Side-chain replacements in a nanobody against an Acinetobacter adhesin

The binder covers a surface of strands, loops and a stretch of helix on its target, a surface-adhesin E family protein from Acinetobacter. All structures and binding effects here are computed, not measured.

Target sequence: MNFKNVLILSICGLISTNSFSESNWELIGKNEVGVYYEIKPDSISSINQSYPRATHKAWIKSVVVEDKIQDGLAVGDYNLSLMYFDCENNTLGVKSSTNYVKQKNGTVKNILLTSYLSSMFDVIPGSIGNVVYDRVCN

Starting nanobody: QVQLVESGGGLVQAGGSLRLSCAASGSISIIDSMGWYRQAPGKERELVAAIILGNGKTYYADSVKGRFTISRDNAKNTVYLQMNSLKPEDTAVYYCAAERLLPLTFYWGQGTQVTVSS

Backbone model:
């Protein structure tokens, strides 16, 4: 199966740009309820945002791999989130988040959950958020 | 969607105890961890205690370690914060939070006031 067909395409256009980066989602964690977390390493970038303070951003993909979730998502559905990180103060937040849900007719429905960063939250030691933060900041 | 409902706050004298409860409902299978944050007037919200639901591992802020205990009811999606040896500096609004896995974000309760009088 071609990586292009799965689509990273849900990041519309940017992923269509090329080349080596189309296949570079990196698995960084999994939970006990059947969700895998991936980061796009070439999306990790420094930023200089003052309010709320953030030092880095990155795209995070969450993929349902077991049918244990009760929020209307099924196996193969996924989320793409643009996350912001403050590597100096051990916090993270979500700037943009969209669910991608396969419909019975074969199309994918995009469900925007948020499109602005409202706050940053302390990383909880041992959580999935901790794993993501460490990959970006350490 | 996840809904969090706190209870158990109130007024207590220094040295006393309170037990906070947080009941989660809705799409609860997507919750990775639950915890308690607090916010005193004019201060930022701070993490007080947390529990990872999958393995039961706990975290405590240094300021409450040895005095507060977080626990969960395995039969219900409820976490508790037992607060002993309360001090006036523990006065704050206490918020239950849950770390959702999809997307990786937080849900918050309405908050419950804890007031510790000297």
């Amino acid at each position: 199966m071609n990586f292009k067909n799965v689509l990273i395409l849900s990041i519309c256009g940017l992923i269509s740009t090329n080349s080596f980066s189309e296949s570079n989602w990196e698995l960084i964690g999994k939970n006990e309820v059947g969700v895998y977390y991936e980061i796009k390493p070439d999306s990790i970038s420094s930023i200089n945002q003052s309010y709320p303070r953030a030092t880095h951003k990155a795209w995070i993909k969450s993929v349902v791999v077991e049918d244990k979730i009760q929020d209307g998502l099924a196996v193969g559905d996924y989320n793409l989130s643009l996350m912001y990180f403050d590597c100096e103060n051990n916090t993270l937040g979500v700037k943009s988040s969209t669910n991608y849900v396969k419909q019975k007719n074969g199309t994918v429905k995009n469900i925007l959950l948020t499109s602005y960063l409202s706050s940053m939250f302390d990383v909880i030691p041992g959580s999935i958020g901790n794993v993501v933060y460490d990959r970006v900041c350490n | 969607q996840v809904q969090l409902v706190e209870s158990g706050g109130g007024l207590v004298q220094a040295g006393g105890s309170l037990r906070l409860s947080c009941a989660a409902s809705g799409s609860i299978s997507i919750i990775d961890s639950m915890g308690w944050y607090r916010q005193a007037p004019g201060k930022e919200r701070e993490l007080v205690a947390a529990i990872i639901l999958g393995n039961g591992k706990t975290y405590y802020a240094d300021s409450v370690k040895g005095r507060f205990t977080i626990s969960r009811d395995n039969a219900k999606n409820t976490v508790y914060l037992q607060m002993n040896s309360l001090k006036p500096e523990d006065t704050a609004v206490y918020y239950c939070a849950a770390e959702r896995l999809l997307p990786l974000t937080f849900y918050w309760g309405q908050g419950t006031q804890v007031t510790v009088s000297s």

Numbering is sequential along each chain, without antibody conventions. Each step modifies the running best, initially this nanobody, and is compared with it.

1. Are Y59L and L102F favourable for binding? Prediction: no, unfavourable. Originally, binder Y59 in CDR2 rests on target P125, and L102 in CDR3 on target S62, L73 and N79. The variant has no reliable pose, so contacts cannot assign the blame.

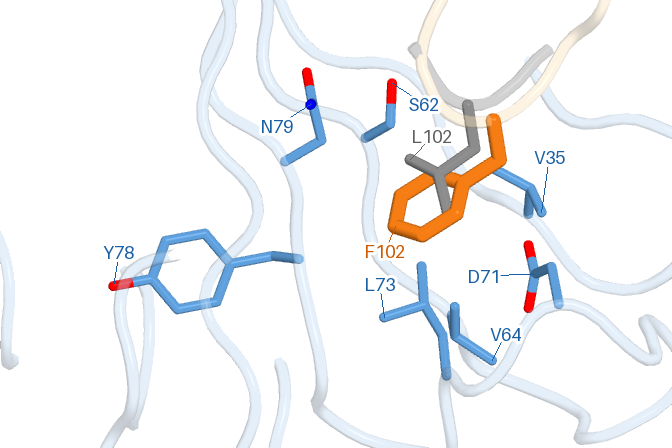
L102F near target S62, L73 and N79, with the old side chain gray, the new one orange and target residues blue. These views use one predicted model apiece and draw its polar contacts as dashes; a bond that most other predictions lack is treated as absent in the text.

2. Do G54R and F106Y hurt binding? Prediction: no, they help greatly, and both are kept. In CDR2, glycine only grazes target E32, whereas arginine lies against it and hydrogen-bonds to the target G126 backbone. The CDR3 ring at 106 moves from target F121 to L92. These gains apparently outweigh losses elsewhere, including binder R100's salt bridge to target D71.

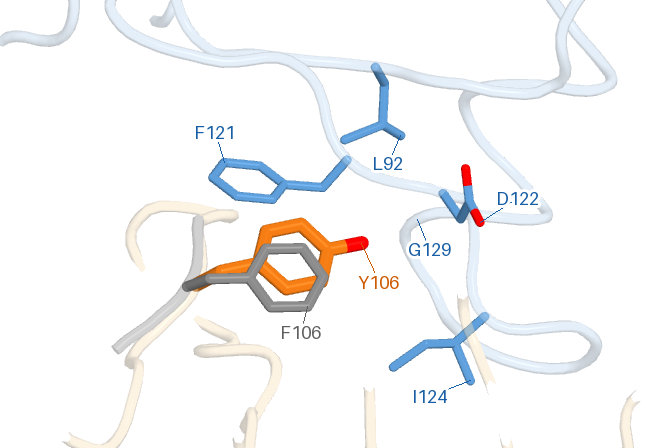
F106Y near target L92 and F121.

3. After D32F and L102Y, does the binder attach better? Prediction: no, less well. The CDR1 phenylalanine reaches target V33 and I69, and the tyrosine adds a hydrogen bond to target D71. However, the pose shifts and the binder's framework loses its hold on target D122, which may cancel those gains.

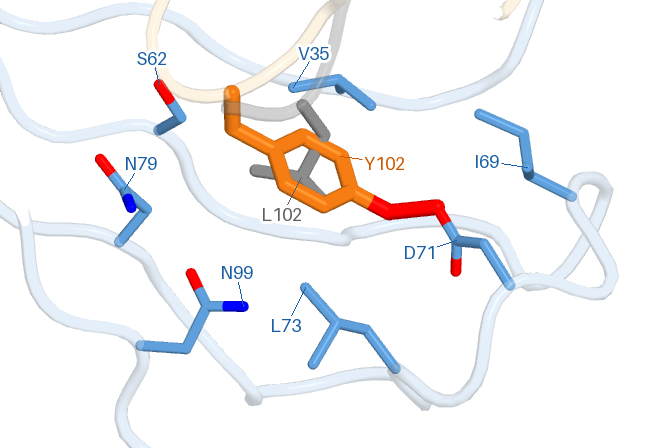
L102Y near target V35, D71 and L73.

4. Do R54G and L101Y make a stronger or weaker candidate? Prediction: neither, it seems, so the running best stands. Glycine gives up arginine's contacts. In CDR3, tyrosine trades leucine's packing on target N31, Y37 and I128 for V33, V35 and a hydrogen bond to Q70. Binder R100 regains its salt bridge, so gains and losses may balance.

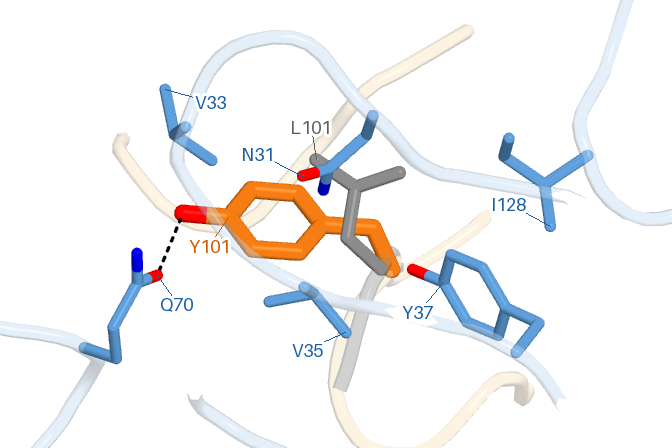
L101Y near target V33, V35 and Q70.

5. Could E99L and T105I, both in CDR3, boost affinity? Prediction: no, they likely reduce it. Isoleucine improves contact with target V94, but leucine cannot make glutamate's hydrogen bonds to target S127 and the backbone of I128 and G129. That loss is the likelier cause.

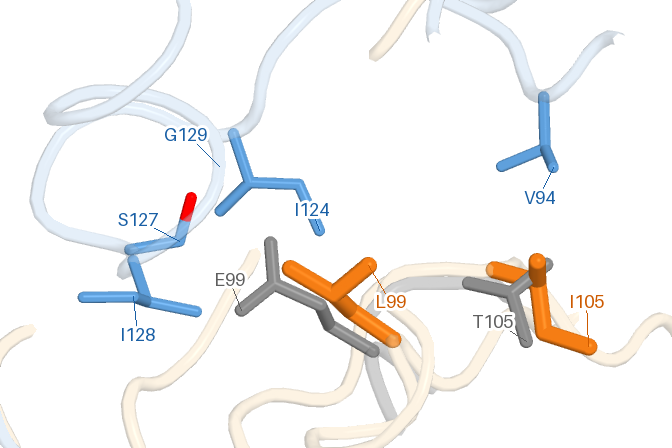
E99L and T105I near target V94, S127, I128 and G129.

6. Are E99R and Y106M favourable? Prediction: no, strongly unfavourable, with no dependable pose. Arginine reverses the charge facing the start of the target helix, where backbone NH groups generally suit an acid. Methionine removes the ring lying on target L92. Either could be responsible.

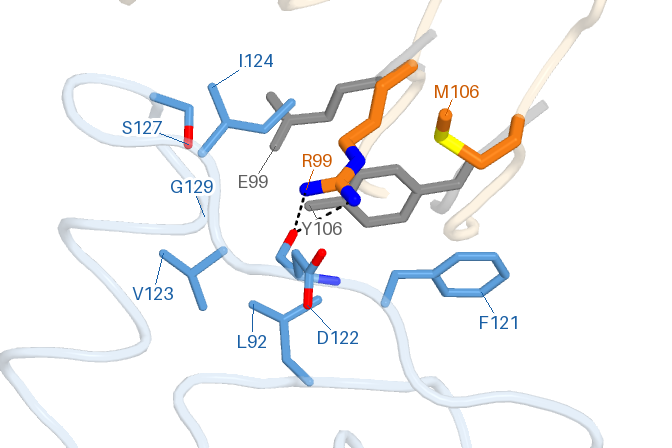
E99R and Y106M near target L92, S127 and G129.

7. Do I30D, I31L, L101K and T105L hurt binding? Prediction: no, they help greatly, and all are kept. Lysine exchanges leucine's packing for a salt bridge with target E32, retaining the backbone hydrogen bond to target Y37. Leucine at 105 covers target V94, which threonine only brushed, and L113. The two CDR1 residues make no lasting contact, so CDR3 probably supplies the gain.

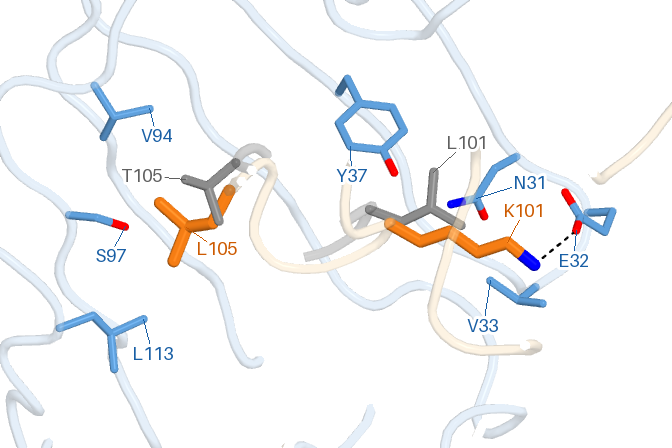
L101K and T105L near target E32, Y37, V94 and L113.

8. After D32L, Y59I, L105V and Y106D, does the binder attach better? Prediction: no, far less well, and its placement is uncertain. Removing the acid near target E32 should ease repulsion. But the ring on target P125 goes, 105 shortens, and a charge replaces the ring on hydrophobic target L92, V94 and F121, all plausible costs.

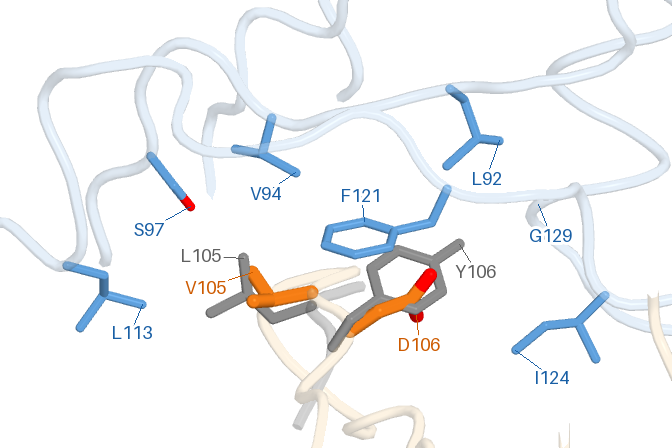
L105V and Y106D near target L92, V94, L113 and F121.

9. Do L102R and L105S make a stronger or weaker candidate? Prediction: they seem equivalent, and neither is kept. Where leucine only packed, arginine adds salt bridges to target D67 and D71 and hydrogen bonds to the target backbone. Serine abandons target V94 and L113, perhaps offsetting that gain.

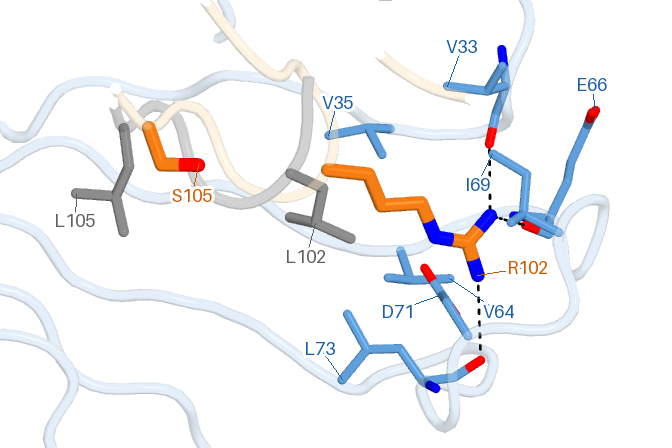
L102R and L105S near target V33, E66, D71 and L73.

10. Could R54N, Y59L, L102I and L104E boost affinity? Prediction: no, they likely reduce it sharply. No convincing pose emerges. The replaced residues all touched the target, but glutamate at CDR3 position 104 is particularly suspect, since it brings charge to where leucine met hydrophobic target M83 and I128.

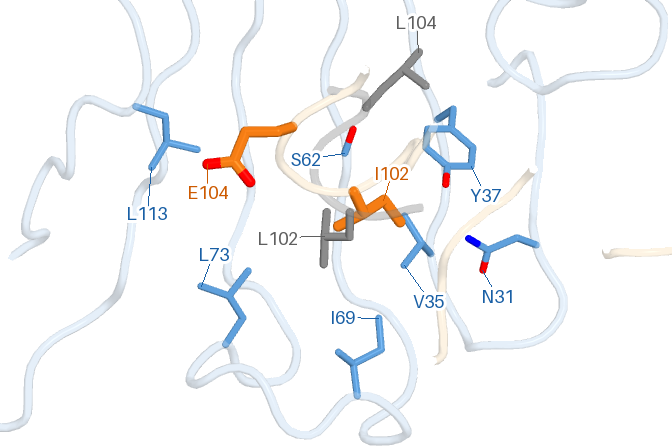
L102I and L104E, laid onto the earlier pose, near target V35, Y37, S62 and L73.

11. Are Y59D and Y106S favourable? Prediction: no, strongly unfavourable, and the pose is unresolved. Small polar groups probably cannot replace the broad rings covering target P125 and the L92, V94 and F121 patch.

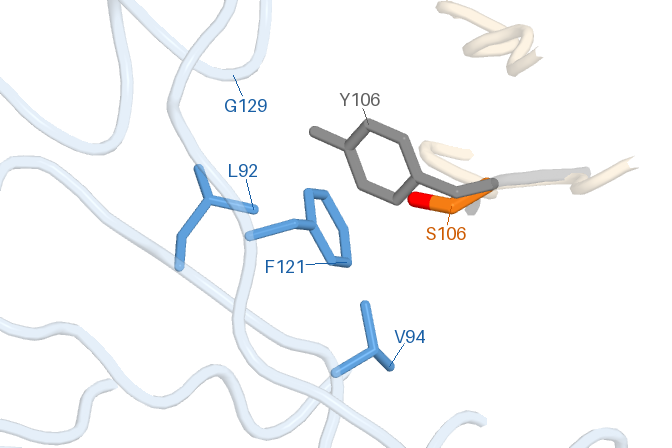
Y106S, laid onto the earlier pose, near target L92, V94 and F121.

12. Do R100L and Y106F hurt binding? Prediction: yes, they do. In CDR3, R100's faint contact with target D71 disappears, while phenylalanine touches the same residues as tyrosine. Binder E99 stops packing against target I128, but the contacts offer little explanation.

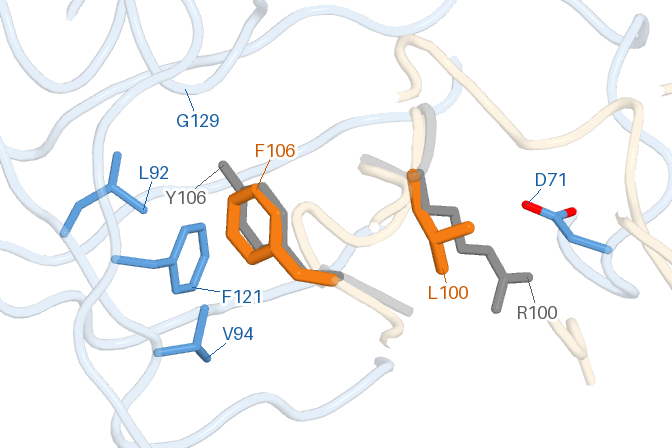
Y106F and R100L near target D71, L92, V94 and F121.

13. After R100T and L102F, does the binder attach better? Prediction: yes, and both are kept. Threonine only skims target I128. Phenylalanine retains leucine's contacts with target V35, S62 and L73 and adds V64, I69, Y78 and N79, probably filling the pocket more fully. In hindsight, this casts suspicion on Y59L in step 1, although the surrounding sequence differs.

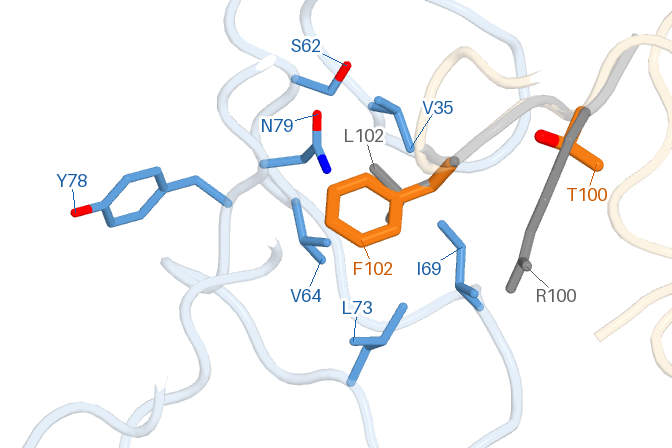
L102F and R100T near target V35, V64, I69, L73 and Y78.

14. Do S33L, K101S, F102Y and P103Y make a stronger or weaker candidate? Prediction: much weaker, it seems. CDR1 position 33 still touches target I124, but serine at 101 loses the bridge to target E32. Tyrosine at 102 covers less of the pocket, while tyrosine at 103 leaves target L113 for L73. The damage may be shared.

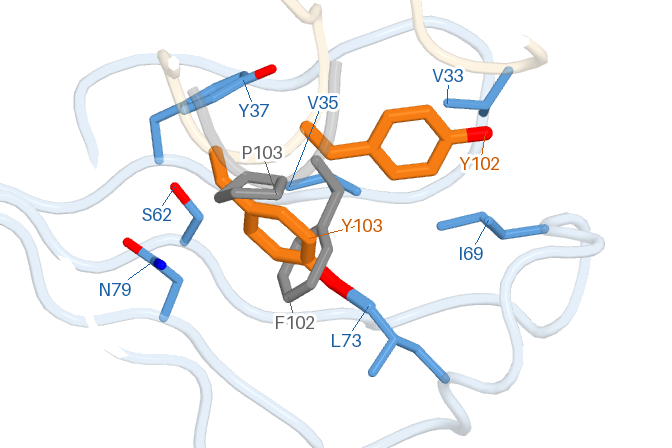
F102Y and P103Y near target V35, I69, L73 and N79.

15. Could K101N and Y106R boost affinity? Prediction: no, they likely reduce it sharply. Asparagine hydrogen-bonds to target N31 but forfeits the salt bridge to E32. Arginine keeps target F121 while losing L92 and V94, suggesting a poor match to this nonpolar patch.

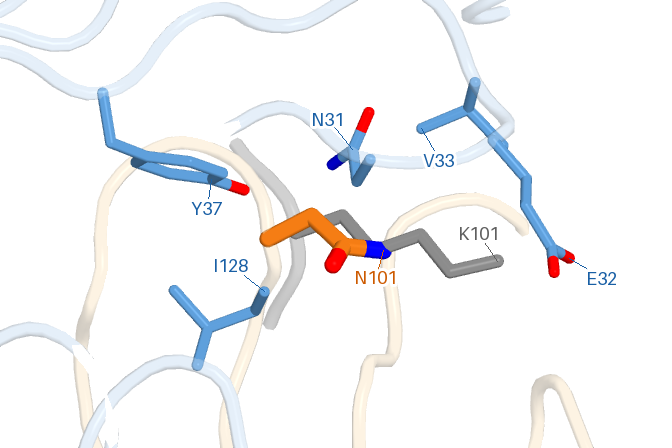
K101N near target N31, E32 and V33.

16. Are D30N, S33A, E99D and K101W favourable? Prediction: no, strongly unfavourable. Asparagine removes a like charge near target D71, but alanine loosens contact with target I124. Aspartate seems too short for glutamate's hydrogen bonds, and tryptophan gains packing on target V35 and I69 at the expense of the salt bridge.

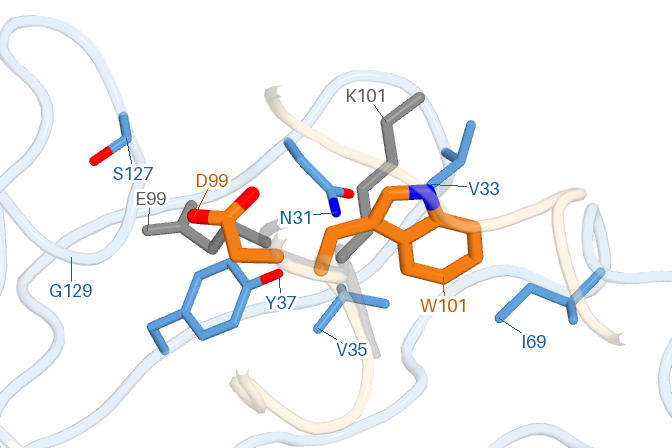
K101W and E99D near target V33, V35, I69 and S127.

17. Do K101D and P103V hurt binding? Prediction: yes, badly. Valine preserves proline's contacts with target N79 and L113, though it frees the loop backbone. Aspartate cannot pair with target E32 as lysine does, making the charge reversal the likelier cause.

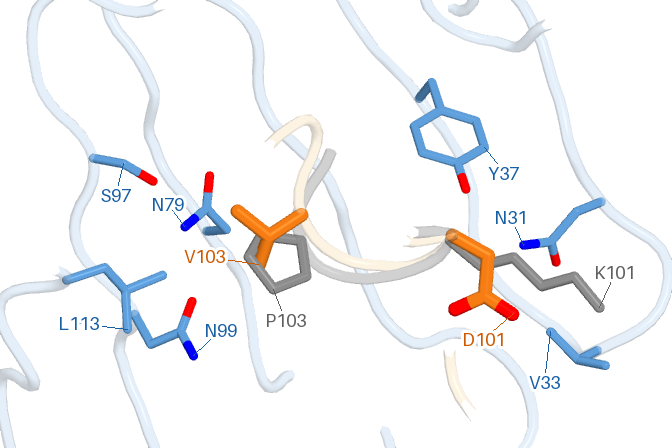
K101D and P103V near target N31, V33, N79 and L113.

The overall best comes from step 13. It carries I30D, I31L, G54R, R100T, L101K, L102F, T105L and F106Y, and is predicted to bind far better than the start, with a confidently modelled interface.

Final nanobody: QVQLVESGGGLVQAGGSLRLSCAASGSISDLDSMGWYRQAPGKERELVAAIILRNGKTYYADSVKGRFTISRDNAKNTVYLQMNSLKPEDTAVYYCAAETKFPLLYYWGQGTQVTVSS

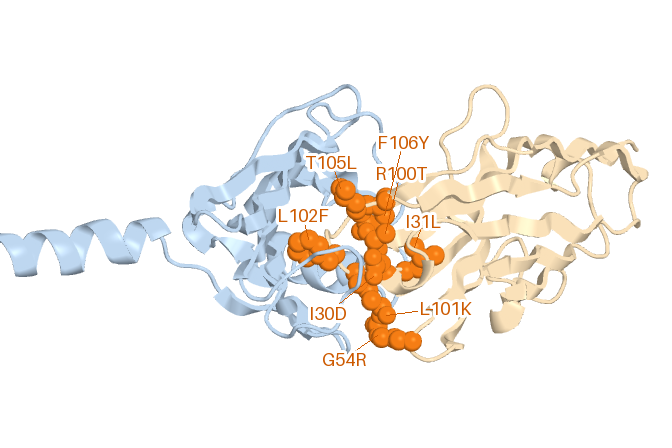
The final complex, with the target pale blue, the binder pale orange and side chains that differ from the start as orange spheres.

The predictions favour a binder whose CDR3 combines hydrophobic packing with well-placed charges. They favour glutamate at 99 for the start of the target helix, lysine at 101 for target E32, and phenylalanine at 102 for the pocket around target V35 and L73. Binder P103, L104 and L105 cover the neighbouring surface, including target M83, V94 and L113, while tyrosine at 106 suits target L92, V94 and F121. Binder R54, Y59 and the framework hold the target loop from F121 to G126.

The predictions disfavour shortening or removing the acid at 99, giving up the lysine at 101, putting charged or small polar residues on the hydrophobic patches, and losing the ring at 59 or 106. Because replacements always come in combination, each of these preferences remains an inference.